The surface that the binder covers is formed mainly by helices and their adjoining loops, and it mixes charged side chains with small polar ones. It belongs to a SiaC family regulatory phosphoprotein domain-containing protein from Cytophagales. All structures and changes in binding described here come from computation, and none has been observed in an experiment.

The target sequence, possibly a single domain of the protein: MKNIIITRSQNSPRICLEPETGQISIIGRSTTCYTKGVYEPVISQISTQFKNLSSIELNLSLVHLNTSSRRWICEIFGLLKEFQRKGSVIKVVWNYESDDIDMLEAGEDYEMIHELDFEYNAIHEDEFYKMLVAV

The starting design, a minibinder of 64 residues: NSEKEKIKDELDELADELEKALEAKGDKKGVQKVLKIAMVIFGGIDYNEEAVEELKKLLKEVSQ

Structure prediction before any mutation:
Amino acid sequence: MKNIIITRSQNSPRICLEPETGQISIIGRSTTCYTKGVYEPVISQISTQFKNLSSIELNLSLVHLNTSSRRWICEIFGLLKEFQRKGSVIKVVWNYESDDIDMLEAGEDYEMIHELDFEYNAIHEDEFYKMLVAV
Amino acid sequence: NSEKEKIKDELDELADELEKALEAKGDKKGVQKVLKIAMVIFGGIDYNEEAVEELKKLLKEVSQ
């Protein structure tokens, strides 16, 4: 299967799905009012392309999530939890700006709700910005 | 199922509208409350008409 790259916009993140390596990355800002158009195809591709993988790593580097985007992120975690129940090893890497308490709390809420294995990386604002720009 | 998808779509629209209304008033605590409610309601609670009615009630209160 080939990698799937959804390019970022001003209000939607870069999303990269790499089935051959089991890697998923979501980087940037998700404040679009058309979140279904962004995330429903992503859910469909994860559901079909990652279904039988032995391990999956979801890497998130987000600065803003509007309310509907947070629901779609919940849907992604729910799908990964189903894969875990079927035997996949799931790892979540939650990268956040070191002074962004709201984003840290969001990650902690997702971990509590879905009971997946989260790794938290606090990243200084300048370094986080360089990461966002590179995509 | 189709009924759950319609409820999810309506909840998304209500939650984003509520968030925008709170931002317009400068109510940062209200925005965080909506985001927390979304995490709990959408992530762990059945999508139903009761959740829709609760968000409609909140939106009406914020809009007054």

On the binder's first helix, Lys8, Asp9 and Asp12 form salt bridges with target Glu75, Lys36 and Arg71, respectively, while Asp16 and Glu19 hydrogen-bond to target Ser68 and Thr67. The second helix contributes mostly hydrophobic packing. This design serves as the current lead until another improves on it.

After binder Phe42 is edited to Glu, the predicted affinity for the target is lower. The ring, on the second helix, rests against target Arg71. Glutamate could in principle pair with that arginine, but the variant has no reliable placement, suggesting that charge cannot replace aromatic packing here.

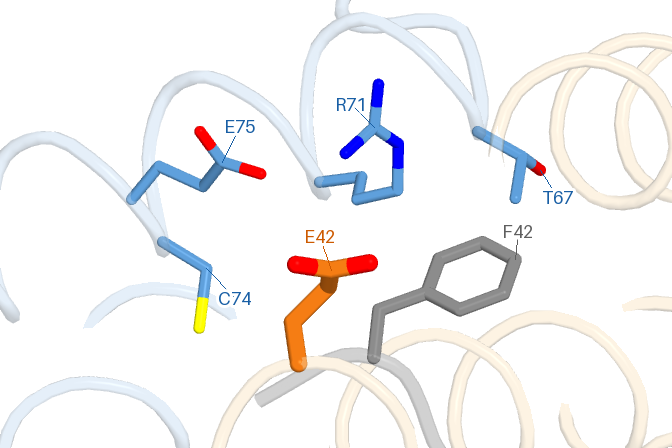
Phe42 to Glu, with the old side chain in gray, the new one in orange, and target Thr67, Arg71, Cys74 and Glu75 in blue. In every panel, a dashed line is a polar contact in that particular model; the description keeps to bonds found in a majority of the models.

The Asp12 to Glu design is set against the current lead, and its computed binding is about the same. The longer first-helix side chain keeps the salt bridge to target Arg71 and hydrogen-bonds to Ser68, so either acid appears to serve. Asp12 stays.

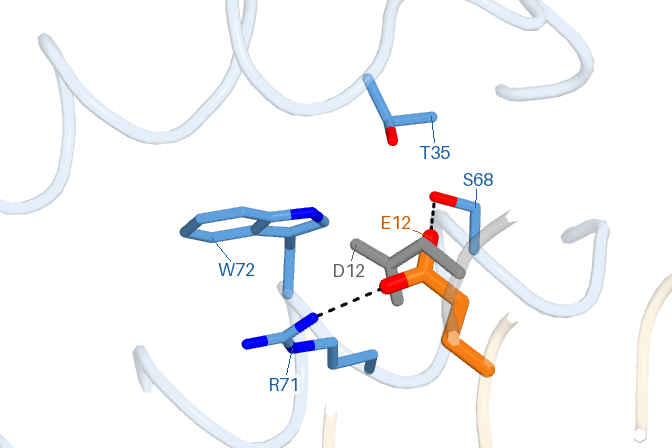
Asp12 to Glu, near target Ser68, Arg71 and Trp72.

The edit of Phe42 to Asp modifies the binder next, and its predicted affinity falls. A short carboxylate offers little of the surface that the ring lays against target Arg71, a plausible cause, although the new contacts are uncertain.

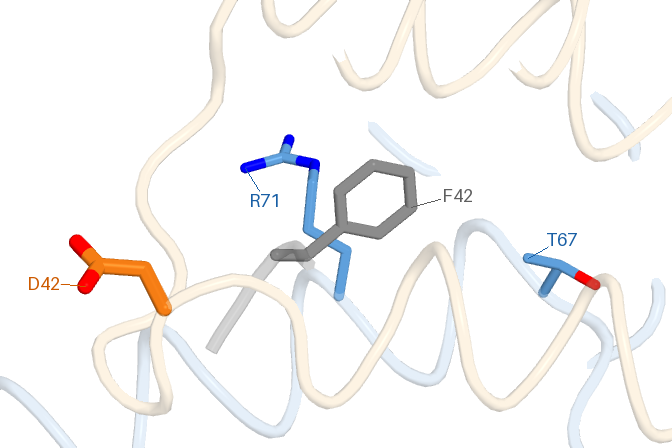
Phe42 to Asp, overlaid on the earlier pose with target Thr67 and Arg71.

After Asp16 to Ile and Tyr47 to Phe, the modelled affinity is roughly unchanged. The first edit removes the carboxylate that bonds to target Ser68, and the second preserves a ring where tyrosine meets Arg71. The binding geometry is uncertain, so the tie is weak evidence of tolerance, and neither edit is kept.

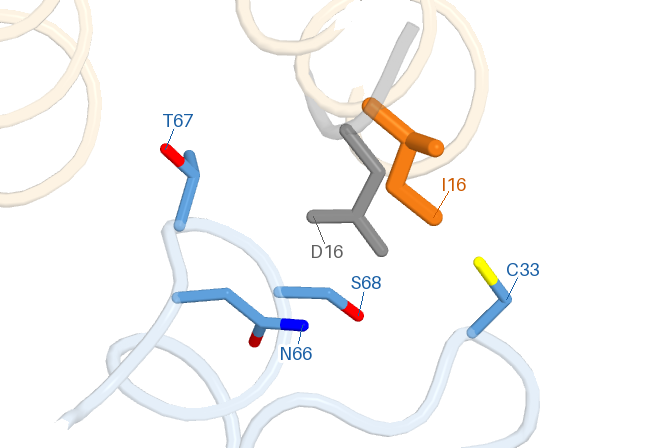
Asp16 to Ile, near target Asn66, Thr67 and Ser68.

Set against the current lead, the Gln32 to His design is inferior in predicted binding. This second-helix glutamine only grazes target Asp102, and the variant cannot be placed securely, leaving the loss unexplained.

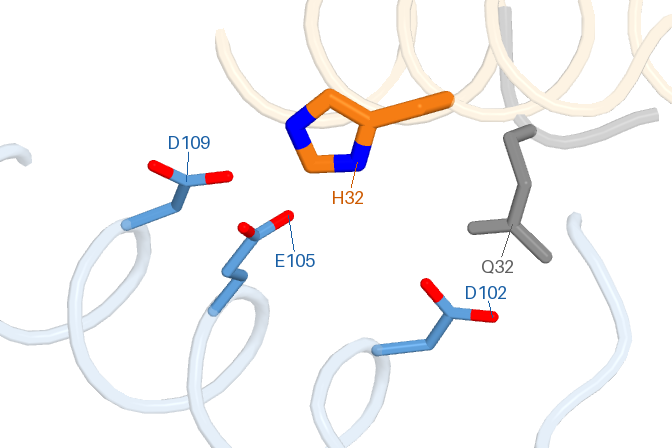
Gln32 to His, with target Asp102, Glu105 and Asp109.

The binder is modified through Ala15 to Val and Glu19 to Lys, and its expected affinity falls. Both original residues contact target Thr67, with Glu19 bonding to its backbone and side chain. Valine adds bulk and lysine cannot accept hydrogen bonds, so either might disturb this site, though no dependable pose shows how.

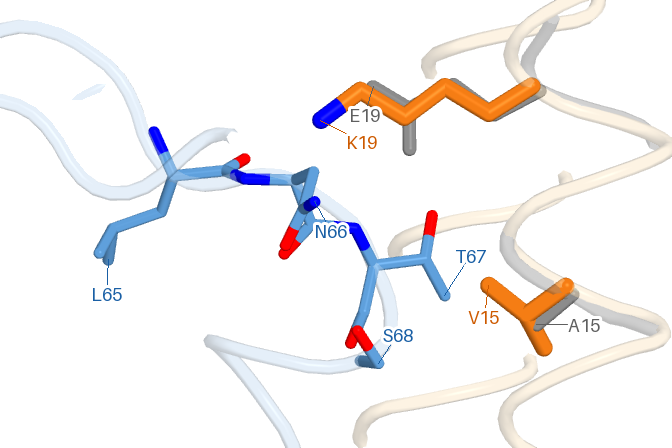
Ala15 to Val and Glu19 to Lys, overlaid on the earlier pose around target Asn66 and Thr67.

After Leu35 to Val and Lys36 to Ile on the second helix, the computed affinity is lower. The leucine lies against target Thr67 and Arg70, and the lysine pairs with Asp109. The new arrangement is unresolved, but shorter reach or the poorer helix propensity of beta-branched residues may contribute.

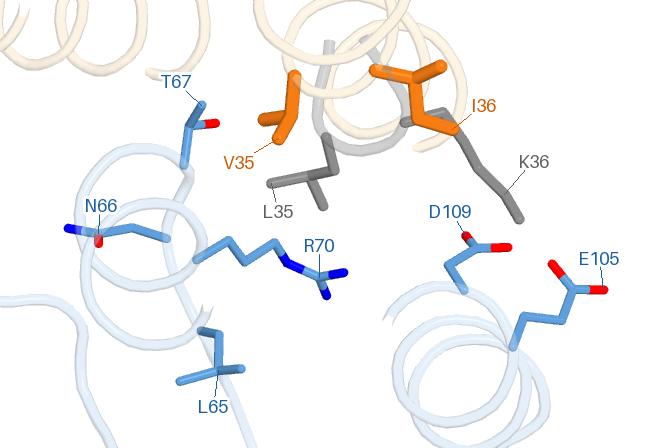
Leu35 to Val and Lys36 to Ile, overlaid on the earlier pose with target Thr67, Arg70 and Asp109.

When the design with binder Lys36 to Glu is compared with the current lead, its predicted binding is indistinguishable. The salt bridge to target Asp109 disappears, as does the packing of binder Met39 against that residue. The bridge therefore seems dispensable, but the edit is not adopted.

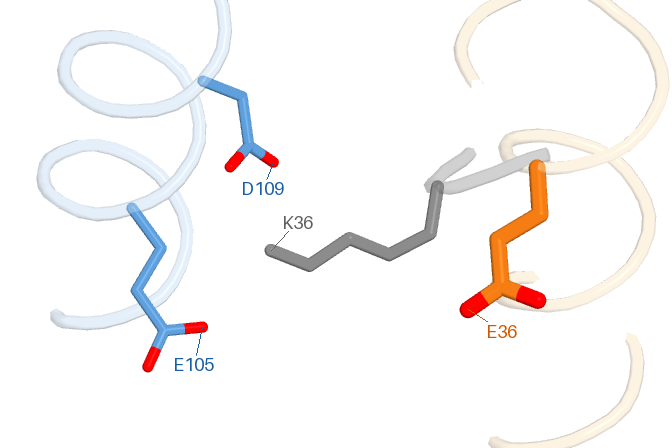
Binder Lys36 to Glu, with target Glu105 and Asp109.

Gln32 to Lys and Ala38 to Asn modify the second helix together, and the modelled affinity falls. The original residues make only glancing contact with target Asp102 and Thr67, respectively. Asparagine may fit poorly in the alanine's space, but without a trustworthy pose this remains conjecture.

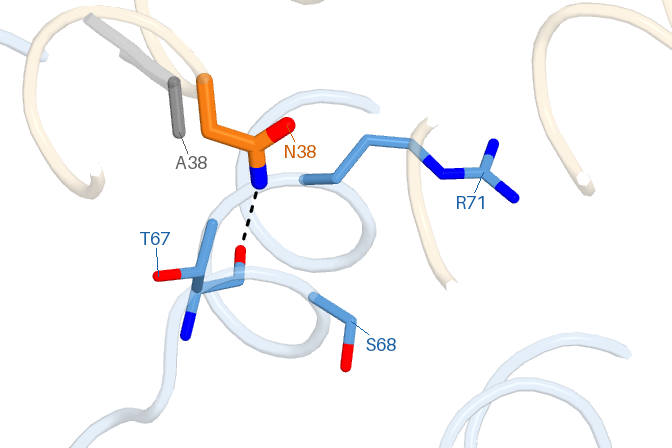
Ala38 to Asn, near target Thr67, Ser68 and Arg71.

After Ala15 to Lys and Met39 to Lys, the predicted affinity is lower. Ala15 sits against target Thr67, and Met39 against Asp109 and Tyr110. The variant's contacts are unclear, though placing charges at these packed positions is probably costly.

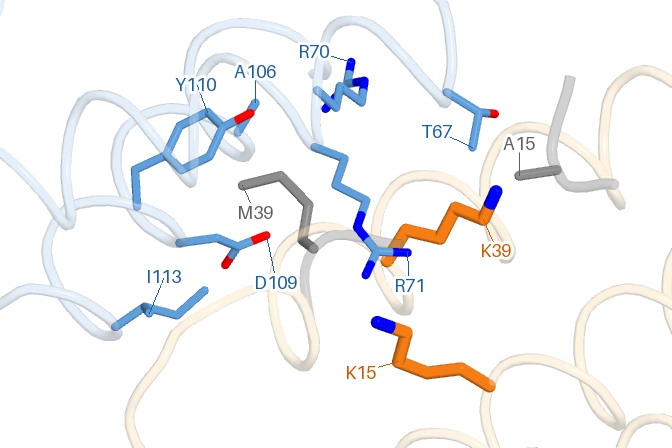
Ala15 to Lys and Met39 to Lys, with target Thr67, Arg70, Asp109 and Tyr110.

The Glu19 to Arg design is weighed against the current lead, and its computed binding proves inferior. Arginine cannot replace glutamate as a hydrogen-bond acceptor for target Thr67, and no secure pose emerges. This single edit supports a need for an acceptor, consistent with the earlier lysine variant.

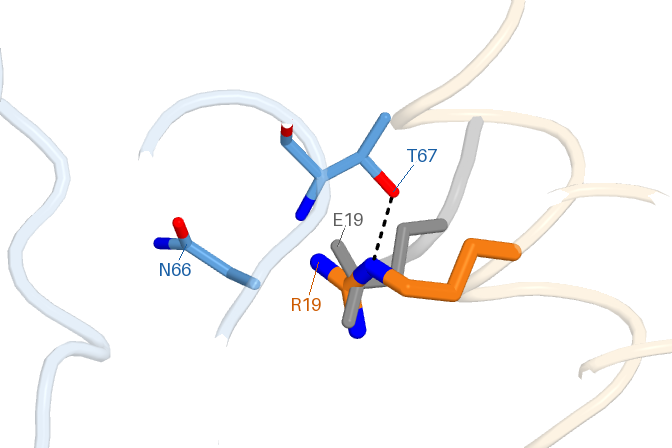
Glu19 to Arg, beside target Asn66 and Thr67.

It is through Val34 to Leu that the second helix is next modified, and the predicted affinity rises. Leucine touches target Thr67 less than valine does, while binder Phe42 gains contact with Cys74. The helix may settle differently, but the same gain accompanies Asp12 to Glu without benefit, so the contacts do not fully explain the result. This design becomes the current lead.

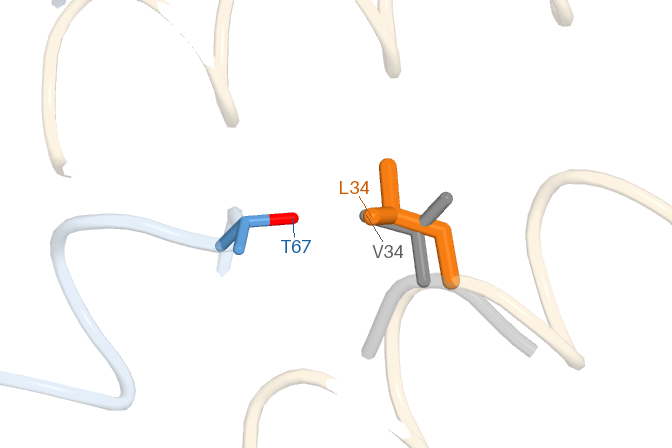
Val34 to Leu, beside target Thr67.

After Gly43 to Ala and Asp46 to Leu, the modelled affinity is far higher. Where glycine only brushes the target, alanine packs against Ile113, and where aspartate has no stable partner, leucine reaches Cys74. Binder Tyr47 also leaves target Arg71 to pack against His114 and hydrogen-bond to it. Burial of nonpolar surface and a steadier second helix are likely reasons, though the two edits cannot be credited separately. Both are carried forward.

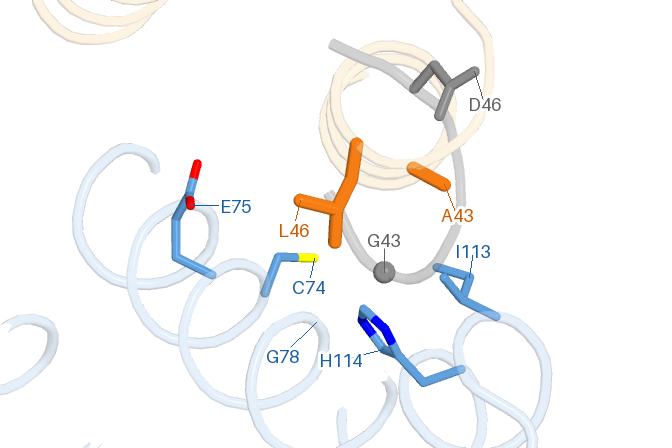
Gly43 to Ala and Asp46 to Leu, with the old binder overlaid on the new pose near target Cys74, Ile113 and His114.

A design with Leu46 to Asp and Tyr47 to Glu is set against the current lead, and its predicted binding is far inferior. The contacts with target Cys74 and His114 made by these positions vanish, and neither acid finds a lasting partner. This end of the helix appears to need large, uncharged side chains.

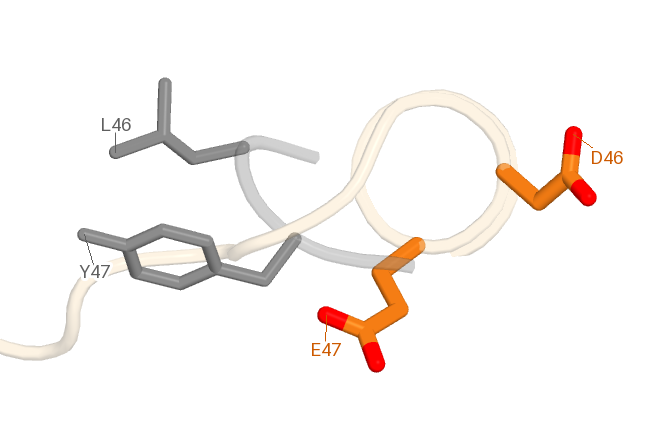
Leu46 to Asp and Tyr47 to Glu, with the old binder overlaid on the new pose and no target residue near enough to draw.

The binder is modified through Asp16 to Ile alone, and its expected affinity falls. Isoleucine still touches target Ser68 but loses the hydrogen bonds to its backbone and side chain. These bonds seem to matter in the current lead, although the same edit is roughly neutral when paired with Tyr47 to Phe in the starting design.

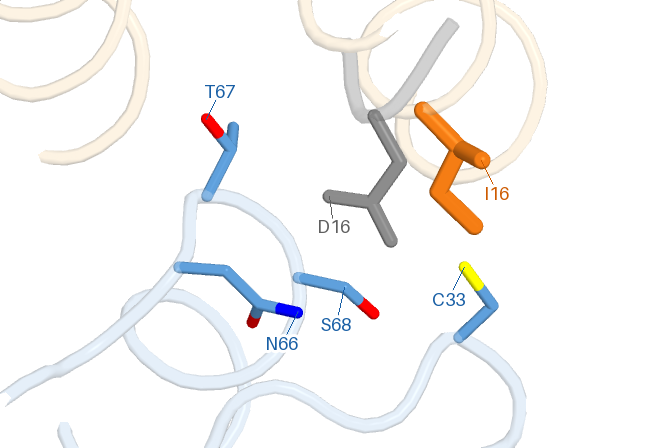
Asp16 to Ile, with target Cys33, Asn66, Thr67 and Ser68.

After Leu35 to His and Lys60 to Glu, the computed affinity is higher. Histidine preserves the packing against target Thr67 and Arg70 and adds a hydrogen bond to Arg70. Position 60, on the binder's third helix, has no persistent target contact before or after. The new bond is thus the likelier cause, though it is not tested alone, and both edits enter the current lead.

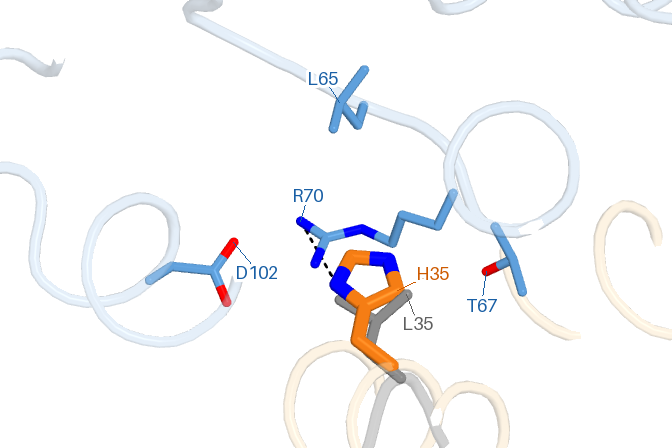
Leu35 to His, with target Leu65, Thr67, Arg70 and Asp102.

Compared with the current lead, the design with Phe42 to Glu and Glu54 to Phe is far inferior in predicted binding. Phe42 by now lies among target Thr67, Arg70, Arg71 and Cys74. Glutamate bridges to Arg71 but approaches the like charge of Glu75, and binder Ala43 and Leu46 lose their packing. Neither residue at position 54, on the third helix, steadily engages the target.

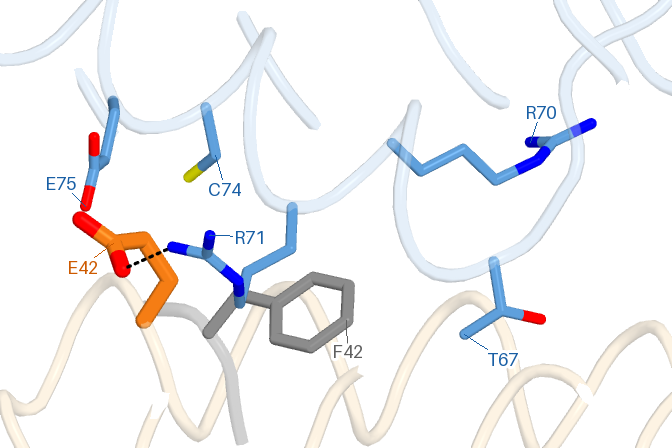
Phe42 to Glu, among target Thr67, Arg70, Arg71, Cys74 and Glu75.

Phe42 to Glu and Leu58 to Lys modify the binder together, and its modelled affinity falls sharply. Glu42 again meets target Arg71 and Glu75, and binder Ala43 and Leu46 again lose their packing. Position 58 has no stable target contact, though lysine could disturb the binder's own fold. The repeated pattern points to loss of the ring as the common cause.

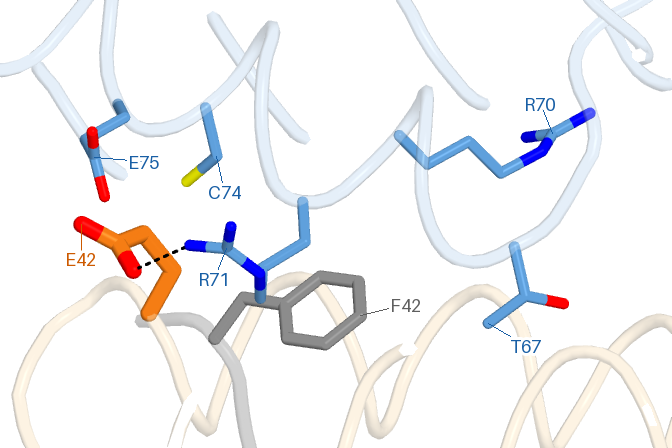
Phe42 to Glu, shown with target Arg70, Arg71, Cys74 and Glu75.

The best design overall carries Val34 to Leu, Leu35 to His, Gly43 to Ala, Asp46 to Leu and Lys60 to Glu, and its predicted binding is far better than that of the start.

Its sequence: NSEKEKIKDELDELADELEKALEAKGDKKGVQKLHKIAMVIFAGILYNEEAVEELKKLLEEVSQ

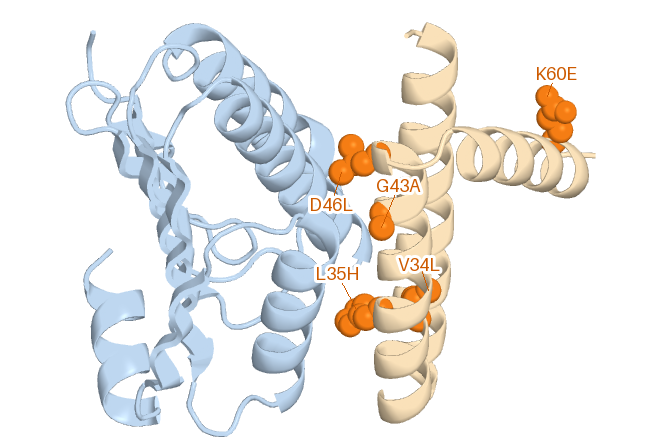
The final complex, with the target in pale blue, the binder in pale orange and the side chains that differ from the start as orange spheres.

The predictions favor a binder that meets this target with a polar first helix and a largely nonpolar second one. On the first, they favor an acid at position 12 for target Arg71, and hydrogen-bond acceptors at 16 and 19 for target Ser68 and Thr67, with a small residue retained at 15. On the second, they favor Phe42 at the centre, with Met39, Ala43, Leu46 and Tyr47 covering target Cys74, Tyr110, Ile113 and His114. Leucine is preferred to valine at 34, and position 35 appears to suit a side chain that both packs against target Arg70 and hydrogen-bonds to it. The predictions argue against a positive charge at binder position 19, lysines at 15 and 39 together, acids at 46 and 47 together and, most consistently, an acid at 42, even when it gains a salt bridge.